A nanobody and its variants against an MmcQ/YjbR family protein

The starting design is a nanobody of 126 residues that has no reliably predicted position on its target, an MmcQ/YjbR family DNA-binding protein from Pseudomonadota.

Target sequence: MTPKQIDAFCGKLPAATRTVQWEGVIVFKVGGKMFCLIAPEEHSVGRISFKSAPEHYDALSRSPGFRPAPYLARAKWVSVDDPKALSDREMKAYIKRAHAVIAAALPKKKQAELGL

Starting design: QVQLVESGGGLVQPGGSLRLSCAASGFPSSGKNILIMGWFRQAPGQGLEAVAALLYFLDRTYYADSVKGRFTISRDNSKNTLYLQMNSLRAEDTAVYYCAADVTDIDGVNLDWDYWGQGTLVTVSS

Predicted complex (target, then binder):
């Protein structure tokens, strides 16, 4: 998937919100908490960062094409070096899981308010 | 408690230079969880304007078009201090300058500019 396709996909997820900061940093949240981040074009670090499932973090962050997201590793985020090197199915699955992990951690009252 | 404290403001003639500092304290992990630090400014009777930012997690710097080539943002990680070197100052650079930060905590990240300093006044006048 391209970063533009990932942007569109994140925006379709339940109760997802989108903001753009610093002339191109796209931030996706659910219930006020980030699950996916899309960096501007032509930057040195992987453009796509997302929340990993806690049980998958150690394996995923060491996998080819992935790494711990710099400064976000404490929250078990990973970065993808080249999102085009992944199948669309794989990239969508990682993003859907990132959204689900963040949504499930919200207070239950908030989940109900958001239809999650 | 998280604190950001600006210093280095003052009166300077057009064409002059100033260096602003922002000391960050009270952040977890000795500040290694700071994702972004940035400088904003507000001129009298004007809205808040983003001036420059250091996006640590993307290894990227951003400058407003009005300051490109004149201002340089930098940091000293050993002191958790952000700097703004302002060169070739102009009257339109007169403003209160604010430091702001976003951080990662164990529960996640929000990028909402949750932490702000009190501001330091810069006056550029003959």
């Amino acid at each position: 998937m391209t970063p533009k396709q990932i942007d569109a996909f994140c925006g379709k997820l339940p109760a997802a919100t989108r903001t753009v900061q610093w002339e191109g940093v796209i931030v996706f949240k659910v219930g006020g908490k980030m699950f996916c981040l899309i960096a501007p074009e032509e930057h040195s670090v992987g453009r796509i960062s997302f929340k990993s499932a806690p049980e998958h973090y150690d394996a995923l962050s060491r996998s080819p094409g992935f790494r711990p997201a710099p400064y976000l590793a404490r929250a078990k985020w990973v970065s993808v070096d080249d999102p085009k090197a992944l199948s669309d199915r794989e990239m969508k699955a990682y993003i859907k899981r990132a959204h689900a992990v963040i949504a499930a951690a919200l207070p239950k009252k908030k989940q109900a308010e958001l239809g999650l | 408690q998280v604190q950001l404290v600006e210093s280095g403001g003052g009166l300077v003639q057009p064409g002059g230079s100033l260096r602003l500092s922002c000391a960050a304290s009270g952040f977890p992990s000795s500040g290694k969880n700071i994702l972004i630090m940035g400088w904003f400014r507000q001129a009298p009777g004007q809205g808040l304007e983003a001036v420059a930012a250091l996006l640590y997690f993307l290894d990227r710097t951003y400058y407003a078009d009005s300051v490109k080539g004149r201002f340089t943002i930098s940091r000293d990680n050993s002191k958790n201090t952000l700097y703004l070197q302002m060169n070739s100052l102009r009257a339109e650079d007169t403003a209160v300058y604010y430091c702001a930060a976003d951080v990662t905590d164990i529960d996640g990240v929000n990028l909402d500019w949750d932490y702000w300093g009190q501001g330091t006044l810069v006056t550029v006048s003959s």

Residues are numbered sequentially along each chain, without an antibody numbering scheme. Every structure here, and every gain, loss or tie, is computed rather than measured. Each candidate is built on the running best, initially the starting design, and compared with it.

The first candidate changes G to V at position 108, in the binder's CDR3 loop, where the glycine has no dependable contacts to describe. Assuming the binder acquires this valine, the complex is predicted to be far more stable. V108 rests against target W22, and its branched hydrocarbon side chain probably gives that large ring a surface that glycine cannot supply. This becomes the running best.

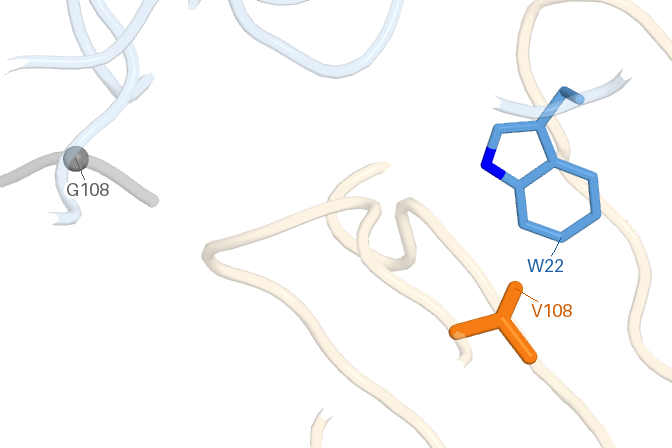
G to V at position 108 beside target W22, with the old binder laid onto the new pose, the old residue gray, the new orange and the target blue. These views use one predicted model apiece and draw its polar contacts as dashes; the text goes by what most predictions agree on, which may be fewer bonds.

Next comes I to G at position 106 in CDR3. The isoleucine lies against target V27, and its backbone hydrogen-bonds to W22. Once glycine is introduced, the modelled interaction weakens sharply. The binder shifts, G106 only grazes target R74 and A75, and binder D105 loses its salt bridge to target K29. The isoleucine likely helps hold the loop in place.

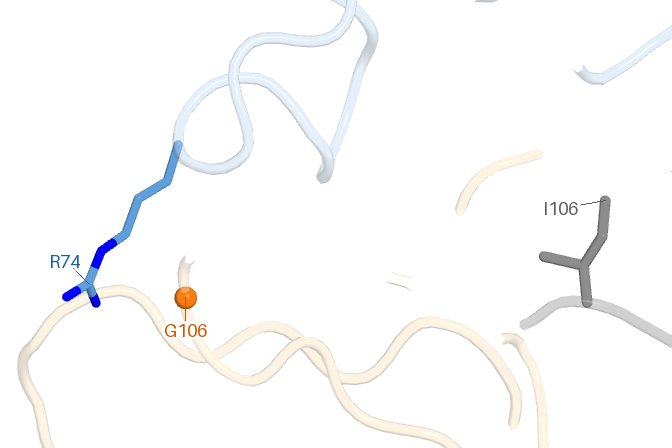
I to G at position 106 with target R74, the old binder overlaid on the new pose.

Here two CDR1 substitutions are examined, N to Q at position 33 and I to F at position 36. N33 brushes target Y71 and R74, while I36 sits against W22. Predicted binding is greatly diminished, and the binder can no longer be placed reliably. Phenylalanine may crowd W22, but the two effects cannot be separated.

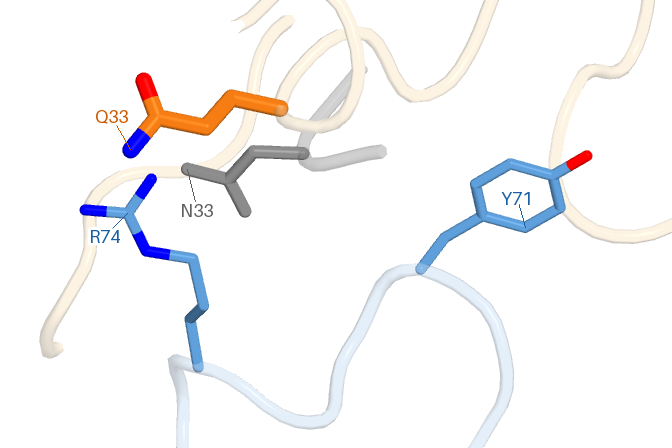
N to Q at position 33, with target Y71 and R74.

The next candidate pairs Y to F at position 56 in CDR2 with D to G at position 107 in CDR3. Y56 leans on target Y71, and D107 lightly contacts Q21 and K29. With this pair, predicted binding suffers badly. F56 still meets Y71, but the binder slides, leaving G107 near target K51 and A75 and breaking contacts with W22 and K29. Glycine may loosen CDR3, though this candidate alone cannot show that.

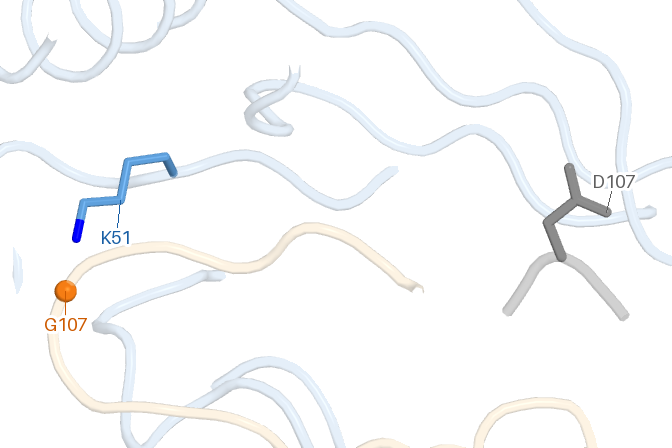
D to G at position 107 with target K51, the old binder overlaid on the new pose.

Another pair is N to D at position 33 and R to M at position 60. N33 lies at the fringe of target Y71 and R74. R60, in CDR2, touches target W22 and P40 and hydrogen-bonds to the backbone of W22 and E23. If the binder takes both, the complex is expected to be more stable. D33 forms a salt bridge with R74, M60 settles among target W22, V25, P40 and H43, and the backbone of binder L58 gains a hydrogen bond to H43. Charge pairing, hydrophobic fit or both could be responsible. Both substitutions join the running best.

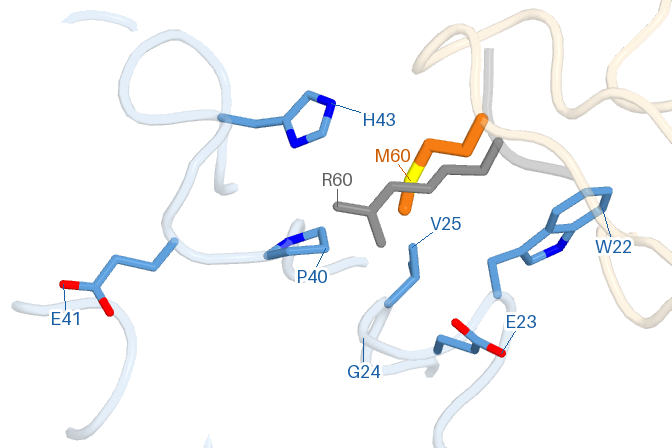
R to M at position 60, with target W22, E23, V25, P40 and H43 among the residues drawn.

Nearby in CDR2 comes L to K at position 58. Besides its backbone hydrogen bond, the leucine fits against target A39 and H43. Once lysine is in place, the computed interaction weakens greatly. The binder moves, K58 ends up against target Y71, and binder L35 and A53 lose contacts. A charged side chain probably suits the leucine's largely nonpolar niche poorly.

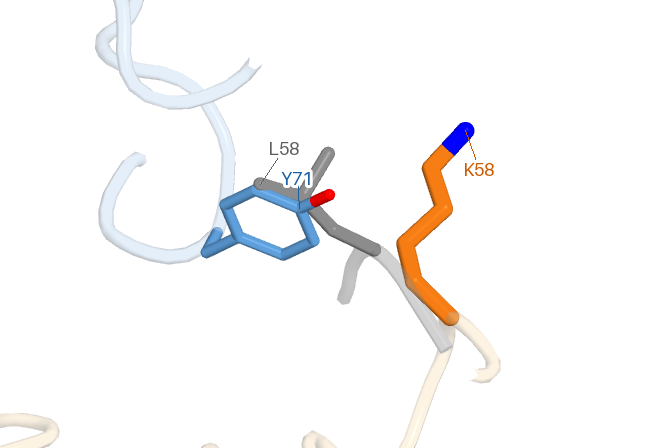
L to K at position 58 with target Y71, the old binder overlaid on the new pose.

Now M to R at position 60 is examined together with V to T at position 108. M60 contacts target W22, V25, P40 and H43, and V108 also contacts W22. Predicted binding is diminished. R60 regains its hydrogen bonds and adds a salt bridge to target E42, but lacks the V25 and H43 contacts, and binder L58 loses its hydrogen bond. T108 stays on W22. Both substitutions add polarity where hydrophobic contact may matter more, and either could carry the cost.

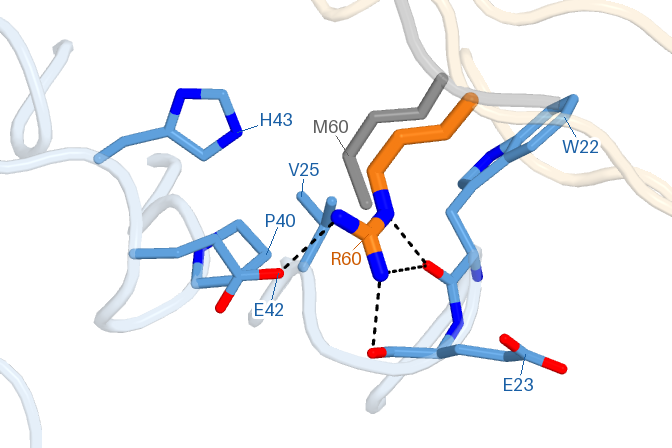
M to R at position 60, with target W22, E23, V25, P40, E42 and H43.

The following candidate combines A to M at position 53 in CDR2 with D to I at position 105 in CDR3. A53 abuts target W22, and D105 pairs with K29. In this case modelled binding suffers severely, and no trustworthy arrangement emerges. Isoleucine cannot make the salt bridge and methionine may be too long beside W22, so either might explain the loss.

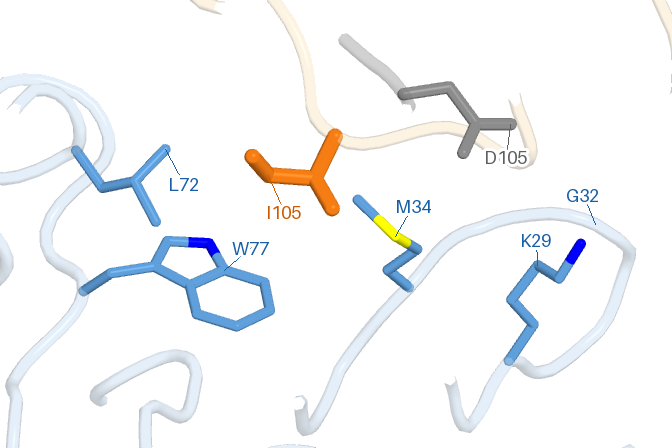
D to I at position 105, with target K29, G32, M34, L72 and W77.

Y to W at position 62 alters another CDR2 residue that touches target W22. Assuming the binder acquires it, the complex is predicted to be about as stable as before. W62 keeps the contact, which suggests that either aromatic ring serves. The running best retains tyrosine.

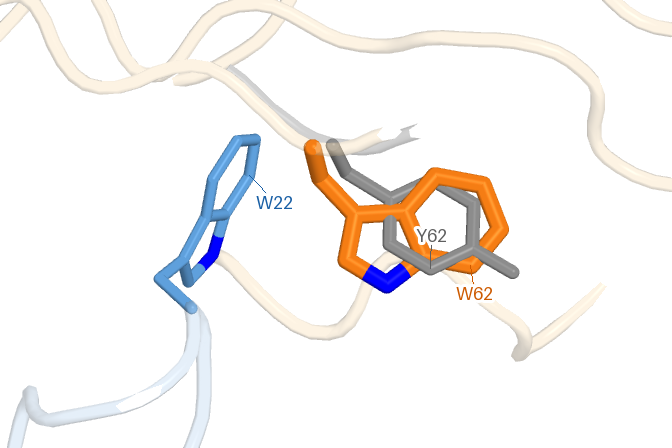
Y to W at position 62, beside target W22.

Next is F to H at position 57 in CDR2, where the phenylalanine lies against target L37 and P70. Once histidine is introduced, the predicted interaction strengthens. H57 hydrogen-bonds to target S49 and the backbone of P70 and rests on L72, while binder I106 picks up target M34. Histidine seems to keep a flat ring in this spot while satisfying polar groups that phenylalanine cannot. It is carried forward.

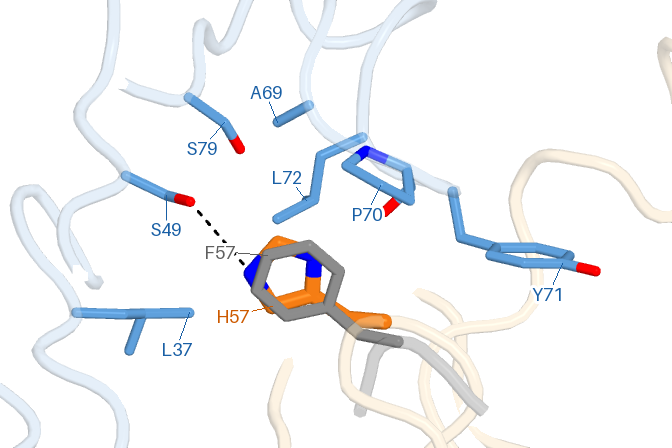
F to H at position 57, with target L37, S49, A69, P70, Y71, L72 and S79.

Here M to W at position 60 is examined. In the running best, the methionine nestles among target V25, P40 and H43. Computed binding is greatly diminished, and the binder's placement becomes uncertain. Methionine and arginine, both flexible, can occupy this site, so the rigid bulk of tryptophan is the likely trouble.

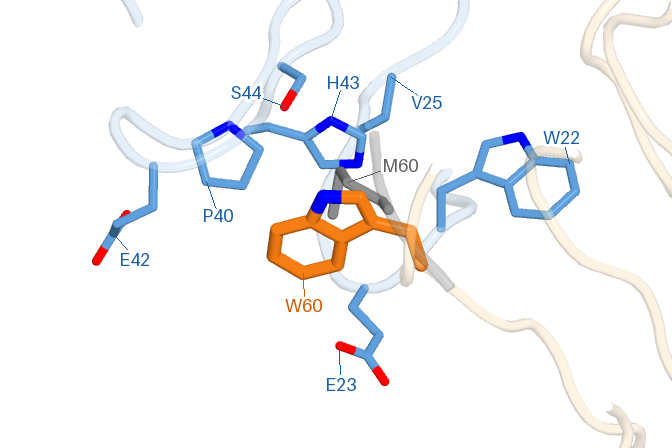
M to W at position 60, with target W22, E23, V25, P40, E42, H43 and S44.

In CDR1, P to D at position 28 replaces a proline that lies against target R74. For this substitution, predicted binding is essentially unaffected. D28 makes a salt bridge with R74, and binder K32 and D33 gain contacts nearby. The added contacts do not explain the tie, although exposed charge pairs often yield little in water. Proline stays.

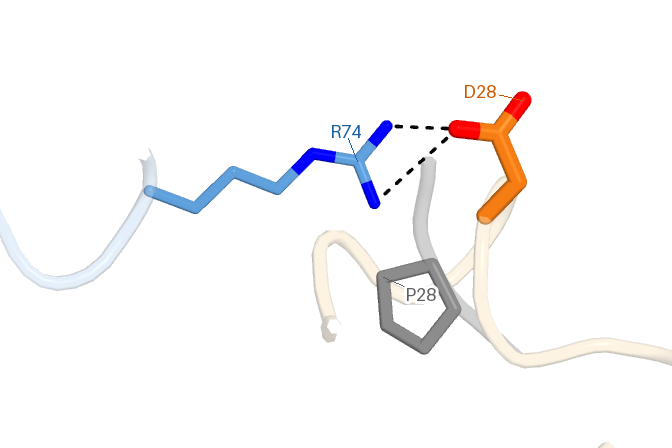
P to D at position 28, beside target R74.

Y to F at position 56 now appears alone, at the tyrosine that leans on target Y71. If the binder takes it, the modelled complex is about as stable as before. F56 holds the same contact, so the hydroxyl looks dispensable. This points to glycine at 107 as the cause of the earlier pair's loss, although the running best has changed since. Y56 is retained.

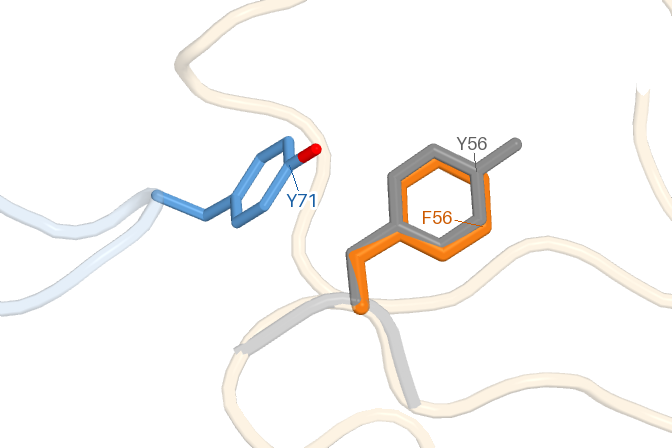
Y to F at position 56, beside target Y71.

Another candidate makes L to H at position 58. The leucine now touches target V25 and A39, with its backbone hydrogen-bonded to H43. Once histidine is introduced, the predicted interaction weakens steeply. The binder adopts a different pose, with H58 against target Y71. As with lysine, a more polar side chain seems unable to take over the leucine's place.

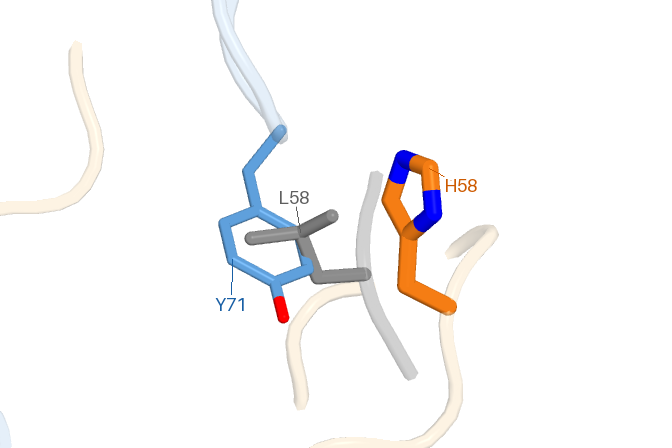
L to H at position 58 with target Y71, the old binder overlaid on the new pose.

Here D to P at position 107 is examined. The aspartate rests against target Q21 and hydrogen-bonds to it through its own backbone. Expected binding is greatly diminished. The backbone of P107 bonds to target W22 instead, and binder W113 reaches that residue too, but binder L55 and V108 lose contact with it and I106 loses its hydrogen bond. Proline restricts the backbone and lacks an amide hydrogen, so it probably reshapes the loop.

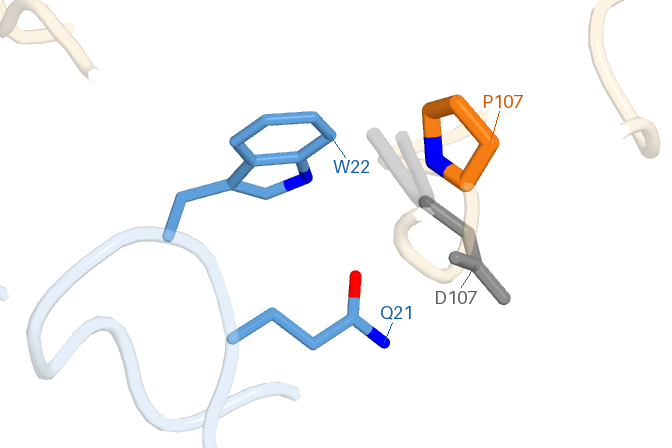
D to P at position 107, with target Q21 and W22.

The best design overall carries G to V at position 108, N to D at position 33, R to M at position 60 and F to H at position 57. It has a confidently modelled interface and is predicted to bind far better than the start.

Final design: QVQLVESGGGLVQPGGSLRLSCAASGFPSSGKDILIMGWFRQAPGQGLEAVAALLYHLDMTYYADSVKGRFTISRDNSKNTLYLQMNSLRAEDTAVYYCAADVTDIDVVNLDWDYWGQGTLVTVSS

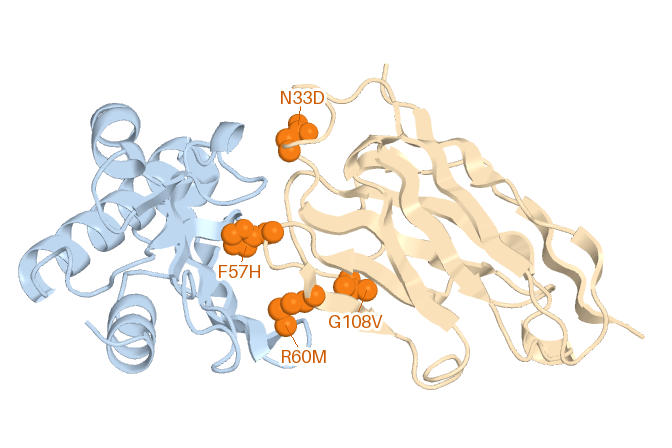
The whole final complex, with the target pale blue, the binder pale orange and the side chains that differ from the start as orange spheres.

The predictions favor a binder that surrounds target W22 with hydrophobic side chains, here I36, A53, L55, Y62 and V108, with tryptophan equally acceptable at 62. In CDR2 they favor an aromatic ring at 56 for target Y71, histidine at 57 for S49 and the P70 backbone, leucine at 58 for V25 and A39, and probably flexible methionine at 60 for V25, P40 and H43. In CDR3 they favor keeping aspartate at 105 opposite target K29, isoleucine at 106 against V27, M34 and L37, and aspartate at 107, whose backbone meets Q21.

Acidic residues near target R74 are less clearly useful: aspartate at binder position 28 brings no predicted gain, and the D33 salt bridge is not among the final design's contacts. The predictions argue against glycine at 106 or 108, proline and probably glycine at 107, lysine or histidine at 58, and tryptophan at 60. Larger side chains at 36 and 53 are also suspect, though each appears only alongside another substitution.